# Questions for a nanobody facing a phage tail assembly chaperone

The target is a tail assembly chaperone from an uncultured Caudovirales phage: MATTVYDLLDIELSDGTTITLRPLPIKQLRRFMDVINDMQKTENESEDAAMEIFIKAAMICLQTLRPDLANDKDKFEEVVEIPTMMKILEVVGGLKLTDPNLLGAALVGTN

The starting binder is a nanobody, with both chains numbered sequentially: QVQLVESGGGLVQPGRSLRLSCAASGYLFRYLAVAWYRQAPGKQRELVASITSDGDANYADSVKGRFTISRDNGKNTVYLQMNSLKPEDTAVYYCNVPFPNYWGQGTQVTVSS

The predicted pose of the binder on its target:
Amino acid sequence: MATTVYDLLDIELSDGTTITLRPLPIKQLRRFMDVINDMQKTENESEDAAMEIFIKAAMICLQTLRPDLANDKDKFEEVVEIPTMMKILEVVGGLKLTDPNLLGAALVGTN
Amino acid sequence: QVQLVESGGGLVQPGRSLRLSCAASGYLFRYLAVAWYRQAPGKQRELVASITSDGDANYADSVKGRFTISRDNGKNTVYLQMNSLKPEDTAVYYCNVPFPNYWGQGTQVTVSS
């Protein structure tokens, strides 16, 4: 049978469907990085503005896996909860929230 | 809007301990990674420690074994326990949420005889 690694890569959405998370293709990674770099416009953005950026980035992460969710923000928001969205960003987008060197490199790229 | 407020800094003798707090408002903080940075006079800002929303911690080599980062999401607070302080730990310590790029104002830590 498959290793436990495959089980750790699966997430369940609130509609009961399951997504097997995989890294982004380069095209989608570039789109993802463009959105993430936009967060450097102003320090201490409002939470509502930050949420919109997170949603946009997470929808990009799903472009290959769930294009129906990637292309329908209302549906994405119906079935993707905040903890799930954060997991998608980390695992698929490669946004390692505990590795500020990688985050700093992305942010400094706008200097 | 989220405000990050650091506290707990001060003047201490070498070998002593301090605990820094980073208190936040808002609904997203509990889902976000948090880092502590420090900046000594004339030096670049450097990462000290980071913690994921799930509590996984990482540390700079210079503080590993002496500093502990932790969080209490019920209180919207992240802590930095600093043990065995040395004069080279003297710096302004900043709380940071890398995405969406939140910074506190900083708290001064001075380790001197």

Every structure and every verdict on binding here comes from computer modelling; nothing has been measured in a laboratory.

## 1. Leu32→Asp

Is Leu32→Asp likely to make the binder stickier toward the target? Leu32 sits in CDR1, the nanobody's first binding loop, where it rests against the target's Phe54 and Met86.

No: the design is predicted to be far less sticky, and the starting nanobody remains the best design so far. The model no longer places Asp32 with any confidence, so there are no new contacts to read. The likely reason is charge: aspartate is a poor companion for two greasy side chains.

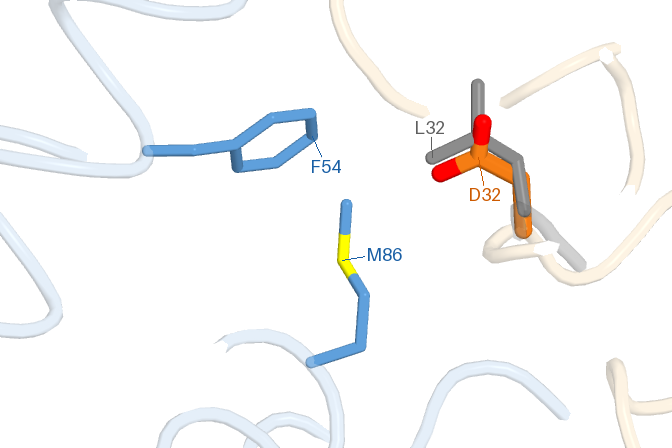
Leu32→Asp, with the old side chain in gray, the new one in orange and the target's Phe54 and Met86 in blue; the variant is laid onto the earlier design's pose. Only one of the repeated predictions is pictured each time, with dashes for its possible hydrogen bonds; only those that persist from model to model count as bonds in the text.

## 2. Asn58→Ser

Does the binder bind the target better with Asn58→Ser? Asn58 belongs to CDR2, the second loop, and makes only light contact with the target's Thr98.

About the same, according to the prediction, so the substitution is not kept. Ser58 has no lasting contact with the target, and elsewhere the binder's Tyr27 loses its hydrogen bond to the target's Asp48. Asn58 has little contact to lose here, which probably explains why shortening it matters so little.

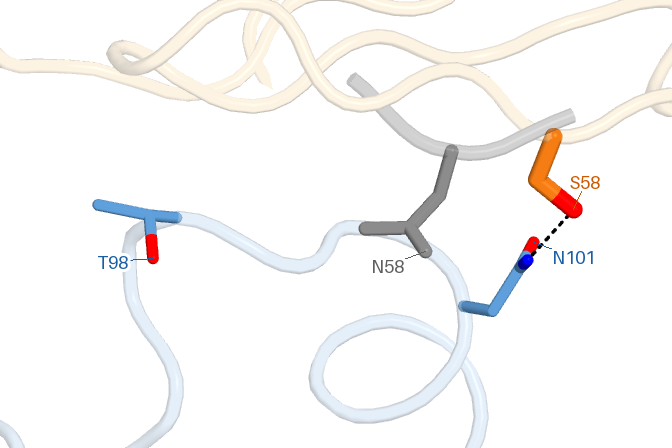
Asn58→Ser, shown with the target's Thr98 and Asn101.

## 3. Tyr102→Asp

Could someone say whether Tyr102→Asp is a favourable change for binding the target? Tyr102, in the third loop, CDR3, lies against the target's Asn44 and Glu45, and its side chain hydrogen-bonds to the backbone of Glu45.

It is unfavourable, by the model's reckoning, and the best design so far stands. Asp102 has no reliably predicted position. We may infer that a negative charge is unwelcome so close to the target's own negative Glu45, and the aromatic surface is gone as well.

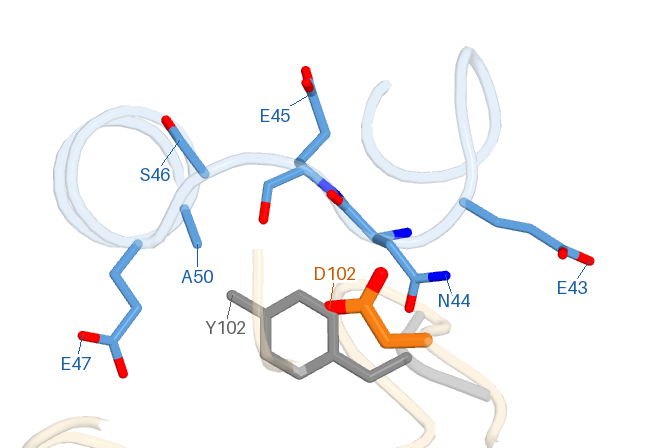
Tyr102→Asp, laid onto the earlier design's pose, with the target's Glu43, Asn44, Glu45, Ser46, Glu47 and Ala50.

## 4. Phe99→Leu

How would you summarise the binding consequence of Phe99→Leu? Phe99 is a CDR3 residue surrounded by the target's Ile36, Met39, Phe54, Leu95 and Leu103.

Enhanced binding is predicted, and this becomes the best design so far. Leu99 keeps Ile36, Met39, Phe54 and Leu95, gives up Leu103, and adds Gln40 and Leu97. Perhaps the smaller side chain, still nonpolar, simply fits this greasy pocket more comfortably.

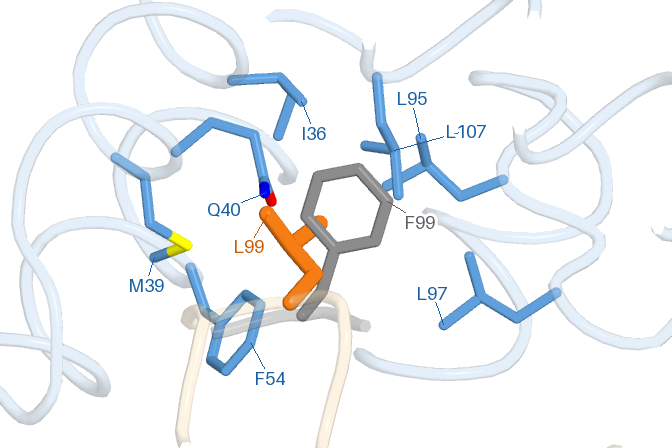
Phe99→Leu, with the target's Ile36, Met39, Gln40, Phe54, Leu95, Leu97 and Leu107.

## 5. Tyr102→Trp

We return to position 102. Is Tyr102→Trp likely to make the binder stickier toward the target? In the current pose Tyr102 covers the target's Asn44 and hydrogen-bonds through its side chain to the backbone of Glu45.

Yes, stickier, the model expects, and the substitution joins Phe99→Leu in the best design so far. Trp102 keeps both interactions and also reaches the target's Glu47, while the binder's Leu28 gains contact with Met51. The likely benefit is size: tryptophan offers a broader aromatic surface without giving up the hydrogen bond.

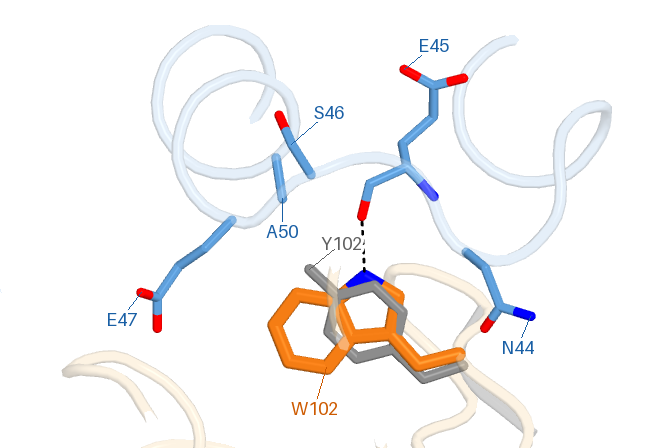
Tyr102→Trp, with the target's Asn44, Glu45, Ser46, Glu47 and Ala50.

## 6. Tyr27→Pro

Does the binder bind the target better with Tyr27→Pro? Tyr27, in CDR1, looks busy: it touches the target's Glu47, Met51 and Ile82, its backbone hydrogen-bonds to Glu47, and its side chain hydrogen-bonds to Asp48.

About the same, says the prediction, and Tyr27 stays. Pro27 still touches Glu47 and Ile82, but both hydrogen bonds and the Met51 contact disappear. Neighbouring binder residues shift, gaining some contacts and losing others. Those small exchanges may offset the loss, though the contacts alone don't settle it.

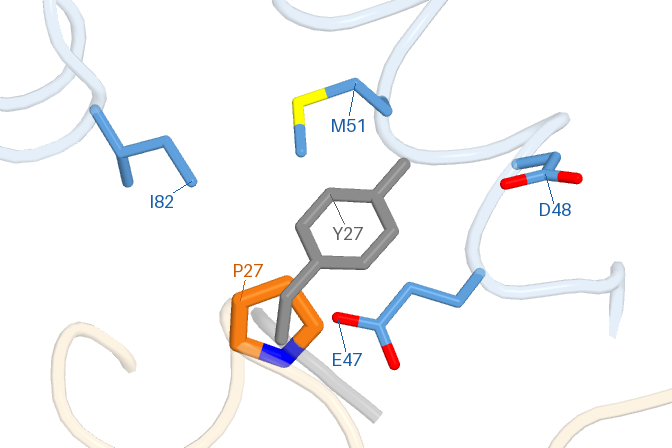
Tyr27→Pro, with the target's Glu47, Asp48, Met51 and Ile82.

## 7. Pro100→Tyr

Could someone say whether Pro100→Tyr is a favourable change for binding the target? Pro100, near the tip of CDR3, nestles against the target's Met39, Ala50 and Phe54.

Distinctly unfavourable: binding is predicted to be far worse, and Pro100 stays. Yet Tyr100 touches the same three target residues. What changes is next door, where the binder's Leu99 loses Ile36 and Gln40 and picks up Leu103. Tyrosine's bulk may be disturbing its neighbour, but a list of contacts cannot prove that.

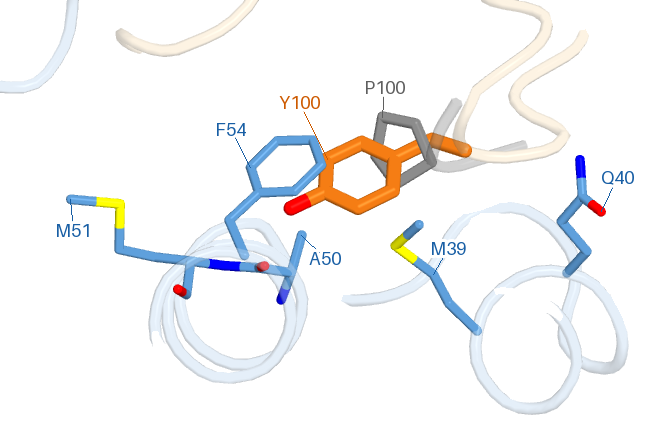
Pro100→Tyr, with the target's Met39, Gln40, Ala50, Met51 and Phe54.

## 8. Asn58→Leu

How would you summarise the binding consequence of Asn58→Leu? As before, this CDR2 residue only grazes the target's Thr98.

Unaltered binding is the prediction, and the best design so far is unchanged. Leu58 grazes Asp99 and Asn101 instead. One faint contact replaces another, so a greasier side chain probably finds nothing here to bury itself against.

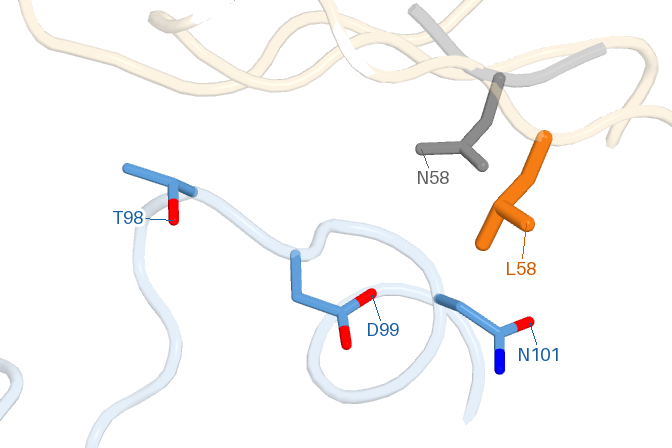
Asn58→Leu, with the target's Thr98, Asp99 and Asn101.

## 9. Thr52→Ser

Is Thr52→Ser likely to make the binder stickier toward the target? Thr52, in CDR2, sits against the target's Thr98.

No, its stickiness is expected to be unchanged, and the substitution is set aside. Ser52 keeps the Thr98 contact. The two side chains are both small and polar, differing by a single methyl group, so a quiet result is no great surprise.

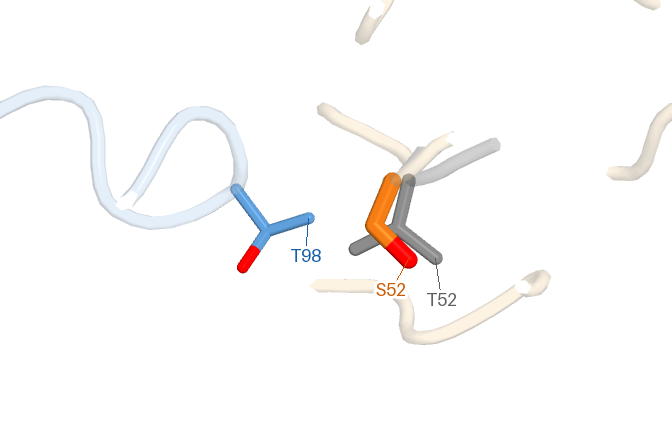
Thr52→Ser, with the target's Thr98.

## 10. Leu28→His, Ser50→Trp, Pro98→Trp and Leu99→Met

Does the binder bind the target better with these four substitutions together? Leu28, in CDR1, touches the target's Glu47, Met51, Phe54 and Ile82, with a backbone hydrogen bond to Glu47. In CDR2, Ser50's side chain hydrogen-bonds to the backbone of Thr98. In CDR3, Pro98's backbone hydrogen-bonds to Gln40, while Leu99 meets Ile36, Met39, Gln40, Phe54 and Leu95.

No, far worse, by prediction, and none of the four is kept. The model cannot place any of the new residues with confidence. Two bulky tryptophans replacing small residues may be hard to accommodate, but the blame cannot be divided among changes made together.

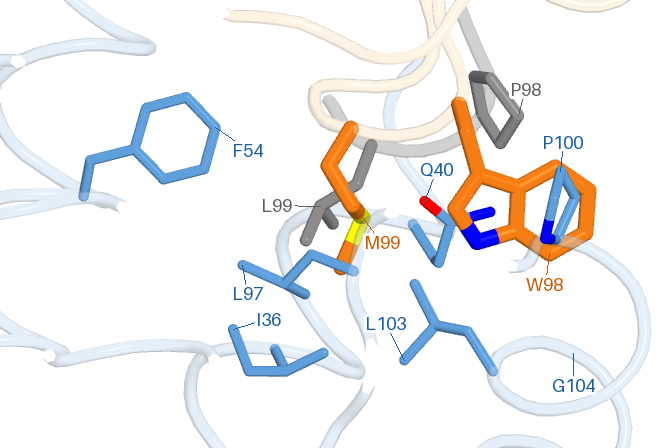
Pro98→Trp and Leu99→Met, with the target's Ile36, Gln40, Phe54, Leu97, Pro100, Leu103 and Gly104.

## 11. Tyr27→Asn

Could someone say whether Tyr27→Asn is a favourable change for binding the target? Tyr27 still has its contacts with the target's Glu47, Met51 and Ile82, its backbone hydrogen bond to Glu47 and its side-chain hydrogen bond to Asp48.

It is neutral, the model suggests, neither favourable nor harmful, and Tyr27 stays. Asn27 keeps only the backbone hydrogen bond, while the binder's Leu99 gains contact with Leu107. The tyrosine side chain, for all its contacts, seems to contribute little to predicted binding.

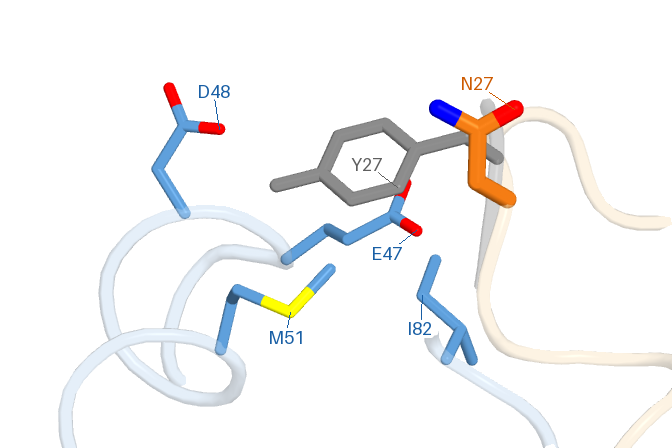
Tyr27→Asn, with the target's Glu47, Asp48, Met51 and Ile82.

## 12. Tyr27→Pro, Ala33→Arg, Thr52→Ser and Pro100→Leu

How would you summarise the binding consequence of these four substitutions together? Tyr27 and Thr52 have the contacts already described. Ala33, in CDR1, touches the target's Leu97 and Thr98; Pro100 rests on Met39, Ala50 and Phe54.

Enhanced binding is predicted, and all four enter the best design so far. The binder's pose shifts. Arg33's side chain hydrogen-bonds to the backbone of Thr98 and Asp99 and also touches Asp99 and Pro100. Leu100 keeps Pro100's three partners, Pro27 keeps Glu47 and Ile82, and Ser52 keeps Thr98. Since Tyr27→Pro and Thr52→Ser are each neutral alone, the gain probably involves Arg33, Leu100 or the combination; no variant separates them.

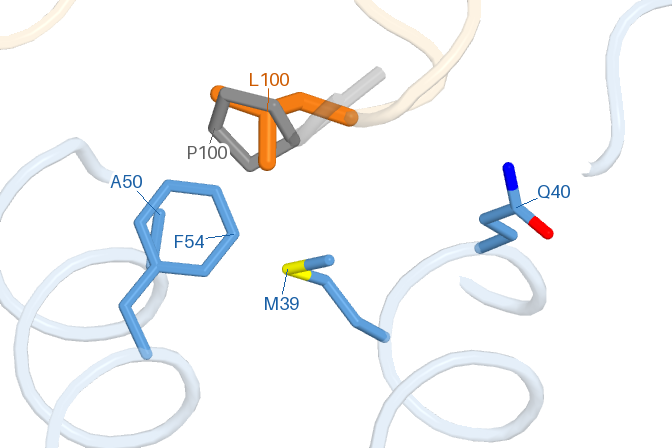
Pro100→Leu, with the target's Met39, Gln40, Ala50 and Phe54.

## 13. Tyr31→Phe, Leu32→Phe, Ser53→Tyr and Tyr59→Leu

Is this set of four likely to make the binder stickier toward the target? In CDR1, Tyr31 touches the target's Ile82, Pro83 and Met86, and Leu32 touches Phe54. In CDR2, Ser53 lightly meets Leu97 and Thr98, while Tyr59 has no lasting contact.

No, far less sticky, the model predicts, and all four are dropped. Oddly, Phe31 keeps its partners, Phe32 adds Met86 and Leu97, and Tyr53 settles more firmly on Leu97 and Thr98. Leu59 still touches nothing lasting. Elsewhere, the binder loses Gly26's backbone hydrogen bond to Glu47, Leu28's contact with Ala50 and Arg33's with Pro100. These modest losses don't fully explain so large a drop.

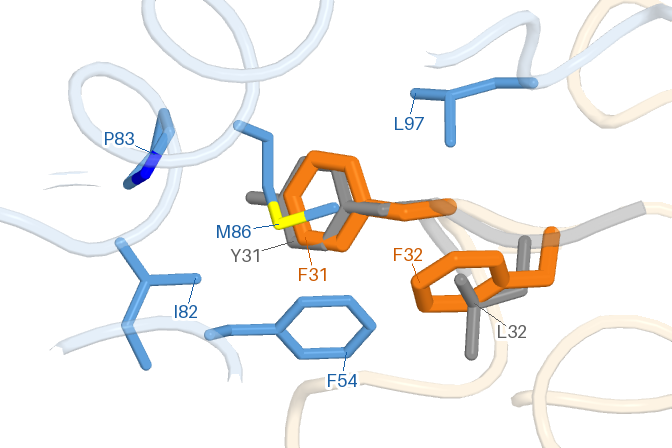
Tyr31→Phe and Leu32→Phe, with the target's Phe54, Ile82, Pro83, Met86 and Leu97.

## 14. Asp54→Leu

Does the binder bind the target better with Asp54→Leu? Asp54, in CDR2, has only a glancing contact with the target's Thr98.

Yes, better, on the model's prediction, and Leu54 joins the best design so far. It now lies firmly against Thr98. Around it, the side chains of Arg33 and Ser50 gain hydrogen bonds to the backbone of Leu102, and the binder's Leu47 reaches Leu103; Arg33 gives up its bond to Thr98 and its contact with Pro100. Plausibly, an uncharged, nonpolar side chain is easier to press against the target than aspartate.

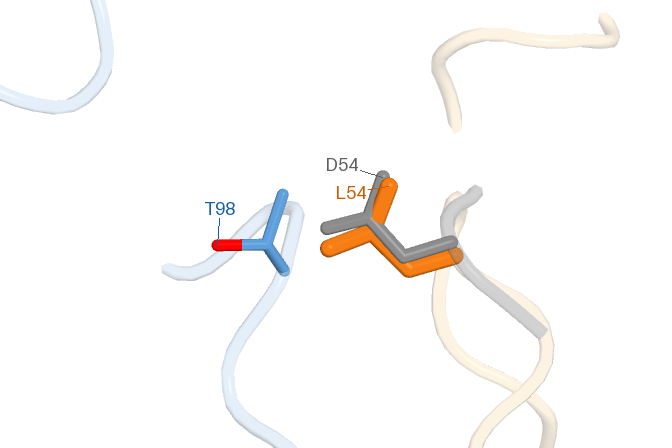
Asp54→Leu, with the target's Thr98.

## 15. Leu28→Glu

Could someone say whether Leu28→Glu is a favourable change for binding the target? Leu28 touches the target's Glu47, Ala50, Met51 and Phe54, and its backbone hydrogen-bonds to Glu47.

It is strongly unfavourable, the model predicts, so Leu28 stays. Glu28 cannot be placed with confidence. The likely trouble is a negative charge introduced among nonpolar residues and beside the target's negative Glu47.

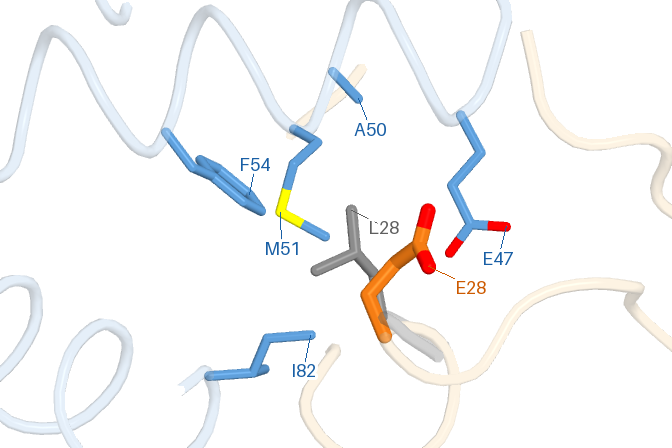
Leu28→Glu, laid onto the earlier design's pose, with the target's Glu47, Ala50, Met51, Phe54 and Ile82.

## 16. Leu100→Gly

How would you summarise the binding consequence of Leu100→Gly? Leu100 covers the target's Met39, Ala50 and Phe54.

Greatly reduced binding is predicted, and Leu100 stays. Gly100 merely brushes Thr42, and the binder's Leu28 loses Ala50. Glycine has no side chain to fill the space, which is probably the heart of the matter.

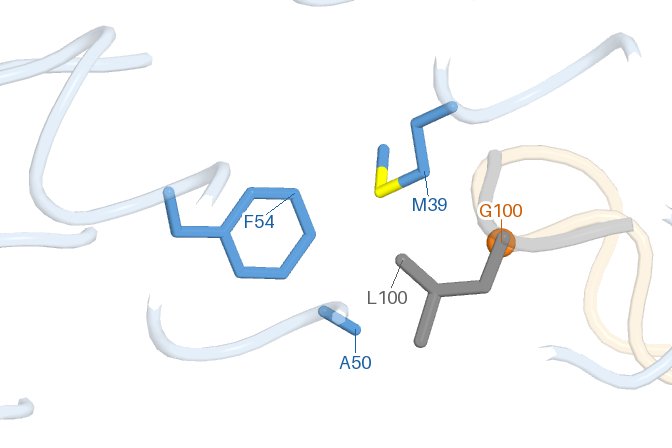
Leu100→Gly, with the target's Met39, Ala50 and Phe54.

## What does this target want from a binder?

The overall best design carries Tyr27→Pro, Ala33→Arg, Thr52→Ser, Asp54→Leu, Phe99→Leu, Pro100→Leu and Tyr102→Trp, and is predicted to bind far better than the start: QVQLVESGGGLVQPGRSLRLSCAASGPLFRYLRVAWYRQAPGKQRELVASISSLGDANYADSVKGRFTISRDNGKNTVYLQMNSLKPEDTAVYYCNVPLLNWWGQGTQVTVSS

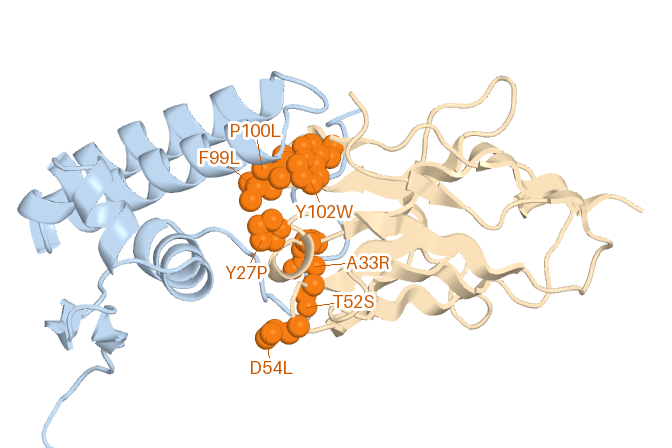
The whole final complex, with the target in pale blue, the binder in pale orange and the side chains that differ from the start as orange spheres.

The predictions favor a nonpolar core made by binder residues 28, 32, 99 and 100 against a target patch that includes Met39, Ala50 and Phe54. Leucine serves at all four positions. Acidic residues at 28 and 32 are predicted to be very costly, as are tyrosine and glycine at 100: that site seems to want moderate, nonpolar bulk. At 99, leucine is favored over phenylalanine, while methionine was tried only within a failing group and remains unresolved.

At 102, the predictions favor a large aromatic side chain, with tryptophan ahead of tyrosine and aspartate behind both. Along the target's 97–104 loop, leucine at 54 is favored over aspartate. Arginine at 33 looks promising for its hydrogen bonds to the target's backbone, but its benefit is not isolated.

Positions 27 and 52 tolerate the single changes tried. Position 58 does too, though it was tested before the pose shifted; in the final model Asn58 makes fuller contact, so that freedom may no longer hold. Above all, the predictions advise against putting negative charge into the greasy core or beside the target's glutamates, and against judging a substitution by its number of contacts alone.